Side-chain preferences of a minibinder against an actinomycete cupin protein

This site on a cupin domain-containing protein from Actinomycetes asks a binder to cover a surface rich in alanine, proline and leucine while accommodating the charged side chains and exposed backbone around it. The variants below meet it with a 64-residue minibinder that engages through two helices. Every structure and binding outcome here is a computer prediction, with nothing measured.

Target sequence: MFDIRQISIGSEPEGKSRVDVAEAVKPTTVAALPGIEVYQIWGTDSTPVVGPGEQDVSFAPYFPEPGGIRFLLLTMPPENAPAPEVTVDPAEAAAEAERVFPGVLAALQPDEFGRHRTDTVDVNLILDGELWLELDDGTETRLTPGYCVVQRGANHAWHNRSGRPVLMASVLIGAGRSA

Starting binder, the initial running best: LSKAELEAINKEMKKDLTIKATAIMQLRYAPETKENKALLRKLIKEASELQPAYKASRREIAAM

Co-folded model of the target and the binder:
Amino acid sequence: MFDIRQISIGSEPEGKSRVDVAEAVKPTTVAALPGIEVYQIWGTDSTPVVGPGEQDVSFAPYFPEPGGIRFLLLTMPPENAPAPEVTVDPAEAAAEAERVFPGVLAALQPDEFGRHRTDTVDVNLILDGELWLELDDGTETRLTPGYCVVQRGANHAWHNRSGRPVLMASVLIGAGRSA
Amino acid sequence: LSKAELEAINKEMKKDLTIKATAIMQLRYAPETKENKALLRKLIKEASELQPAYKASRREIAAM
Repeated sequence: MFDIRQISIGSEPEGKSRVDVAEAVKPTTVAALPGIEVYQIWGTDSTPVVGPGEQDVSFAPYFPEPGGIRFLLLTMPPENAPAPEVTVDPAEAAAEAERVFPGVLAALQPDEFGRHRTDTVDVNLILDGELWLELDDGTETRLTPGYCVVQRGANHAWHNRSGRPVLMASVLIGAGRSA
Repeated sequence: LSKAELEAINKEMKKDLTIKATAIMQLRYAPETKENKALLRKLIKEASELQPAYKASRREIAAM
């Protein structure tokens, strides 16, 4: 578990800056995604408008529709992490995941090797630990802190081959897909 | 089909996909028996076949 904090800055009616949010961010987990911790920070469903007042924050659906954005951090356990002690019925765990992260499981359906794609542009930054990015030709790129990944709706898979959790920041940008 | 009928069908596809995704994740952490590997491959295949229909249904609804 990482110490994740948010500070969110807005404007008063007279144009002076102010702090709108200053808090620790608690991770969210679901039984359907064992060992993954998600820190949902900010998100919109449409073009944000800046100025006085607060903007409505949206986290659902997990992968945004076109025009939407999600900003989150997540951890991924190492591949050989021990299984969770408690086994949950798949239907119950899926129902939980749909309530907490609507759409995430349906969008992340993998092929045989765990590769998937979404109709988003994903901007990812490795903050701690290591992660391997696999593409369809089977090549893998080892990613370390400071790596920036721009993934434009392409088929891919993540592997944590390091033996410890990785921390990654993600900005998910809802996109159209050309025919 | 009406928009409401398409949304109901899409909701059932989503439910089926999420149950399969959960079972897949559980099997990835289960003992690597022949039975578990075979079931994992079967579930992955079924999900991979359903996912395009689900996405196409989402696009059709969005266009209405």

The swap K20->N is predicted to be neutral. Both side chains only graze target Q109 from helix 1, so there appears to be little to lose. The running best is unchanged.

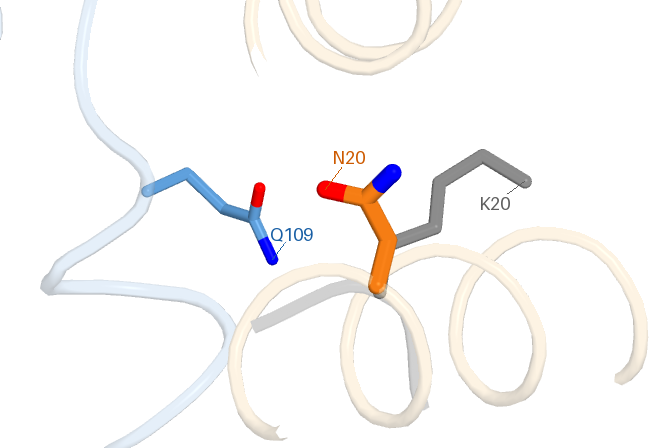
Binder K20->N beside target Q109, with the old side chain gray, the new one orange and target residues blue. In every panel, a dashed line is a polar contact in that particular model; the description keeps to bonds found in a majority of the models.

Pairing I19->V with Y29->F is also computed to be neutral, and neither is kept. On helix 1, V19 retains target A91 and adds P90, while F29 stays against target P34 and trades A83 for P77. The tyrosine hydroxyl seems dispensable in this pairing.

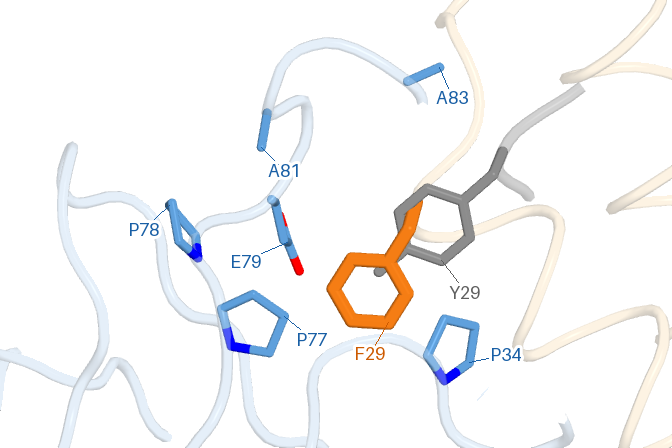
Binder Y29->F with target P34, P77 and A83.

On helix 2, I44->M leaves predicted stability about the same and is set aside. Isoleucine rests against target E112, and the longer methionine also reaches F113 and G114, without evident benefit from the wider coverage.

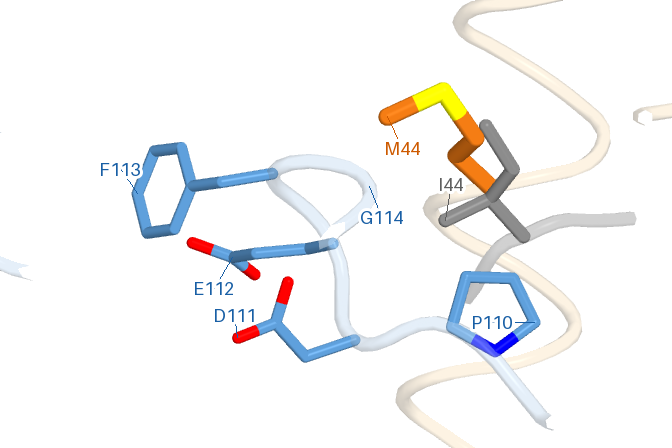
Binder I44->M by the target loop from P110 to G114.

A design combining A23->P and I44->R is predicted to be neutral and is not retained. Binder position 23 brushes target P90 with either residue, and R44 lies along target P110, E112 and G114. Elsewhere, binder R28 gains a hydrogen bond to the target backbone and Q26 loses one, changes that may offset each other.

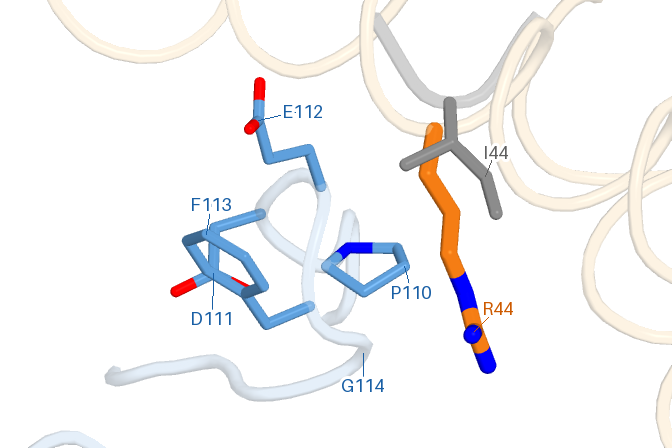
Binder I44->R with target P110, E112 and G114.

Together, Q26->V and I44->E are predicted to destabilize the complex and are dropped. The design has no reliable modelled placement, so any explanation rests on the old contacts. Valine cannot reproduce the hydrogen bond from binder Q26 to the backbone of target V88, and E44 would bring negative charge near target E112. Either could be responsible.

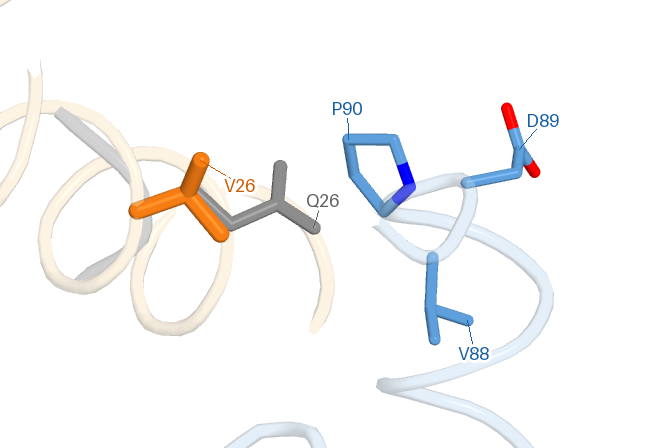
Binder Q26->V, overlaid on the earlier design's pose, with target V88, D89 and P90.

The pair R28->T and Y29->V is computed to be unfavorable and is discarded. Binder R28 has no consistent partner in the running best, whereas Y29 sits against target P34 and A83. Losing that ring is a plausible cost, but the new binding geometry is uncertain and the swaps are not separated.

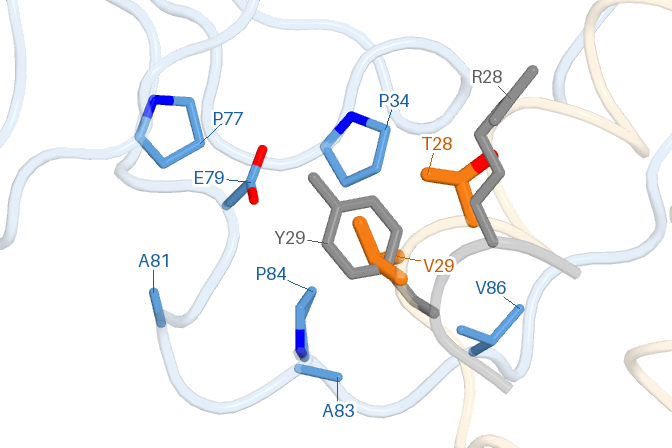
Binder Y29->V and R28->T with target P34, A83 and P84.

Introducing T22->K with A47->L is predicted to be deleterious, so the running best stands. Binder T22 nestles against target A32 and P90, and binder A47 meets target Q109. Both replacements are larger and might crowd these contacts, although no dependable structure emerges to show it.

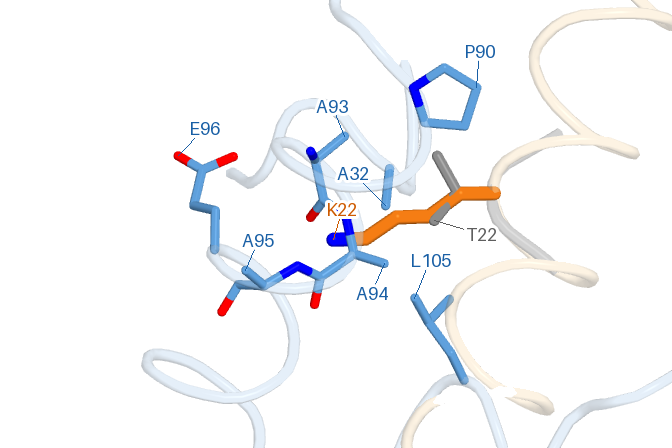
Binder T22->K, overlaid on the earlier design's pose, with target A32, P90 and A93.

Alone, T22->I is predicted to destabilize the complex and is rejected. Isoleucine keeps threonine's branching but replaces its hydroxyl with an ethyl group. The binder's placement becomes uncertain, suggesting that the space by target A32 and P90 is sensitive to added bulk or lost polarity.

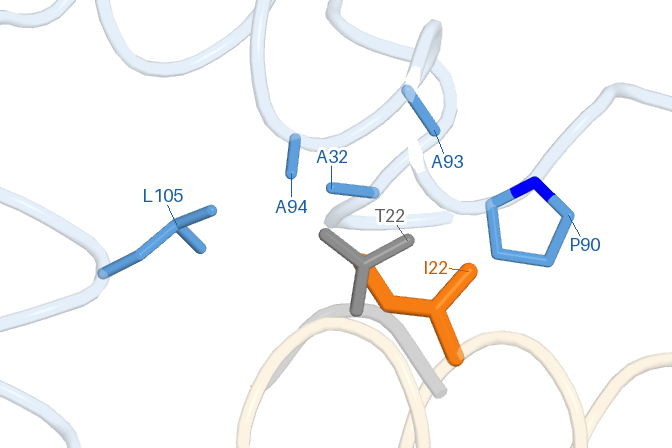
Binder T22->I among target A32, P90, A94 and L105.

The swap K55->Y is computed to be strongly favorable, and this design becomes the running best. On helix 2, lysine hydrogen-bonds to the backbone of target R117 but holds its positive charge near that arginine. Tyrosine instead lies against target A106 and hydrogen-bonds to the A106 and A107 backbone. Other contacts shift too, with binder R28 and A47 engaging target P110. Relief of repulsion, the new contacts, or both could explain the gain.

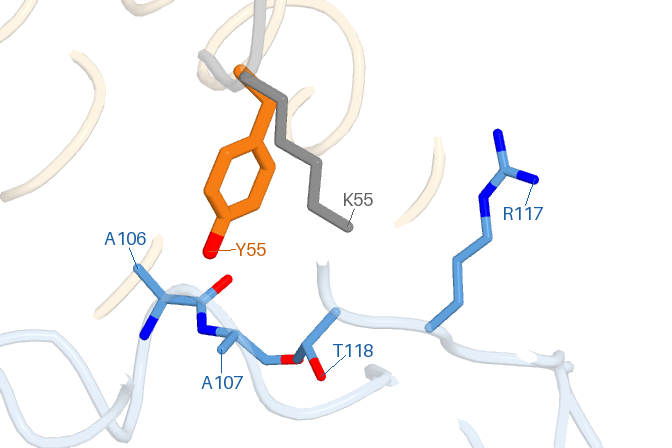
Binder K55->Y with target A106, A107 and R117.

Adding A21->I is predicted to be beneficial, and it joins Y55 in the running best. From helix 1, alanine scarcely reaches target L105, whereas isoleucine presses against target L108. The larger nonpolar side chain probably fills vacant space beside these leucines.

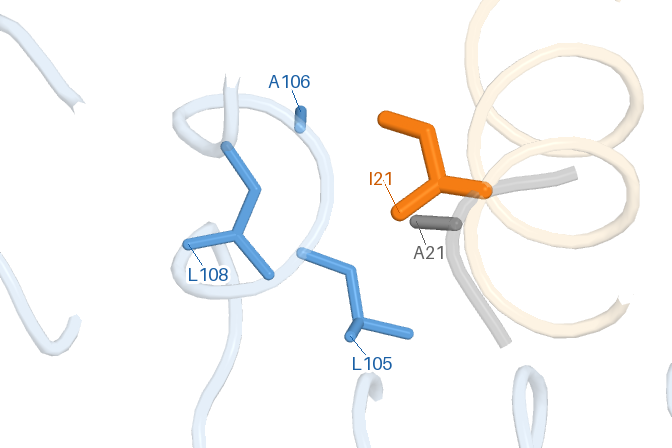
Binder A21->I with target L105, A106 and L108.

In this background, Y55->V is computed to be neutral, so Y55 stays. Valine gives up the hydrogen bonds to target A106 and A107 and finds no lasting partner. Because this costs so little, the earlier gain may owe more to removing lysine from beside target R117 than to tyrosine's own contacts.

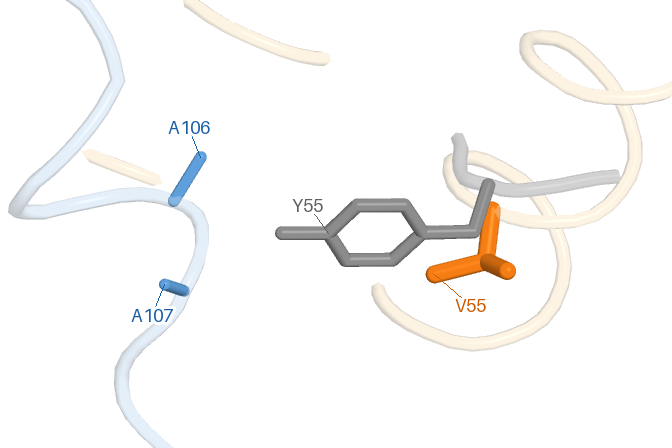
Binder Y55->V with target A106 and A107.

The design with M25->I and R58->L is predicted to stabilize the complex, and both swaps enter the running best. On helix 1, M25 contacts target L33 and L108, while I25 meets target F113, and binder I21 now also reaches target L105. Position 58 on helix 2 has no persistent contact with either side chain. Better nonpolar fit around I25 is plausible, but removing a positive charge at 58 may also matter.

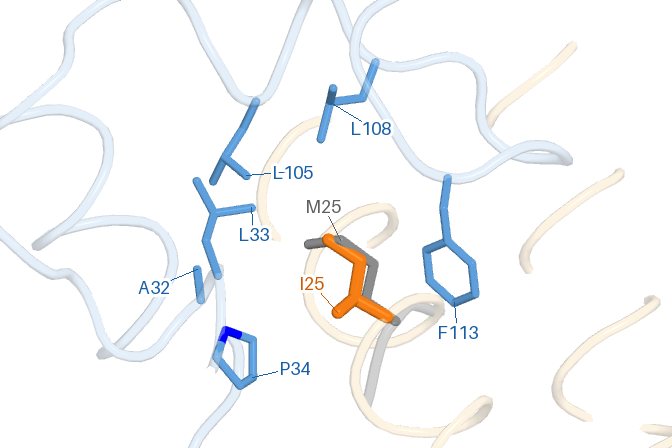
Binder M25->I with target L33, L108 and F113.

Combining K14->E with I44->V is predicted to be strongly deleterious, and neither is carried forward. Binder K14 on helix 1 forms a salt bridge with target E98, which glutamate would turn into a meeting of like charges. Valine also shortens the side chain resting on target P110 and D111. Charge reversal seems the likelier cause, though the swaps are coupled and the binder cannot be placed with confidence.

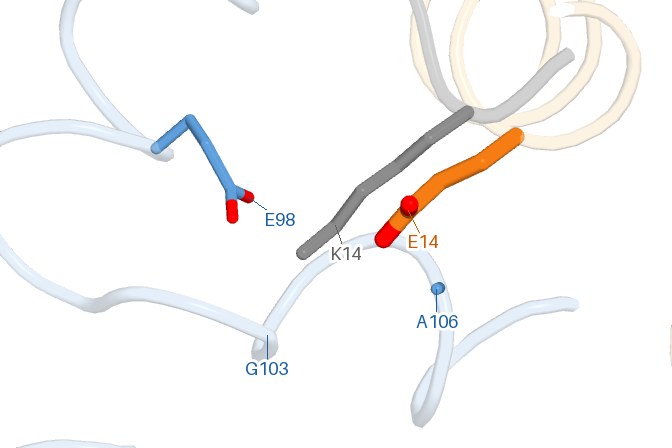
Binder K14->E with target E98, G103 and A106.

A large destabilization is predicted for T18->W, which is not kept. Tryptophan preserves threonine's contacts with target L105 and A106 and adds a hydrogen bond to E98. However, binder K14 loses its salt bridge to that glutamate, and binder L17 loses target A106. The bulky ring seems to displace interactions worth more than those it makes.

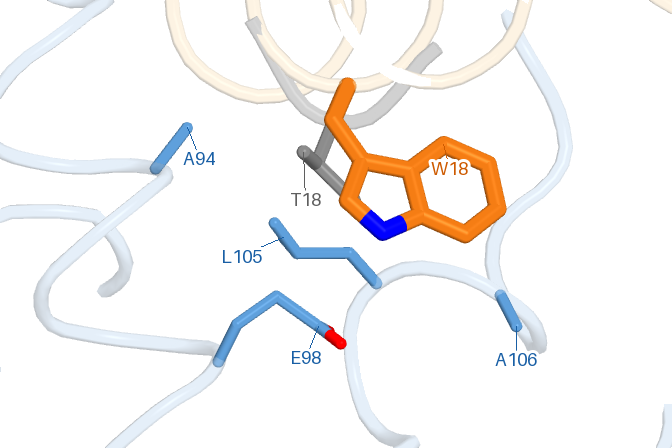
Binder T18->W with target E98, L105 and A106.

The swap T22->G is computed to be highly unfavorable and is discarded. Glycine abandons target A32 and P90, and binder I19 also loses P90. An unfilled space and a more flexible helix 1 could both contribute. Taken with the larger replacements, this suggests a narrow preference for a side chain of threonine's size.

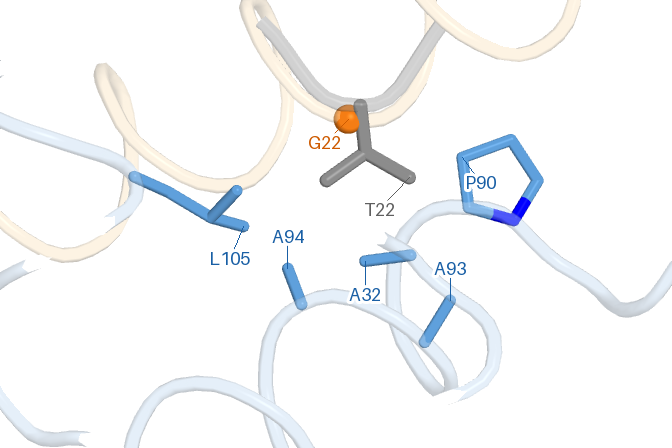
Binder T22->G among target A32, P90, A94 and L105.

The best design overall carries A21->I, M25->I, K55->Y and R58->L. It is predicted to be far more favorable than the start, and its interface is modelled with confidence.

Final binder sequence: LSKAELEAINKEMKKDLTIKITAIIQLRYAPETKENKALLRKLIKEASELQPAYYASLREIAAM

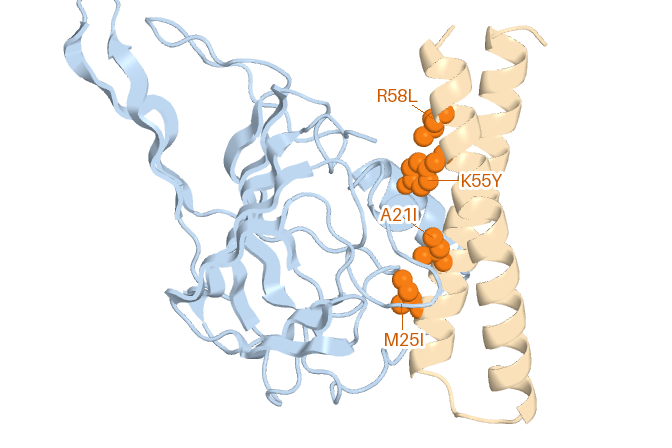
The final complex, with the target pale blue, the binder pale orange and side chains that differ from the start as orange spheres.

The predictions favor an interface carried mainly by binder helix 1. They favor isoleucine at 21 against target L105 and L108, and support isoleucine at 25 against target F113, though only as tested with L58. Compact threonines suit binder positions 18 and 22. Paired swaps more tentatively support a positive residue at 14 for target E98, a hydrogen-bond donor at 26 for the target V88 backbone, and an aromatic ring at 29 by target P34. On helix 2, position 44 accepts isoleucine, methionine or arginine, and 55 fares well with uncharged tyrosine or valine. The predictions argue against lysine near target R117, tryptophan at binder 18, enlarging or removing the side chain at binder 22 and, less certainly, acidic residues facing target E98 or E112.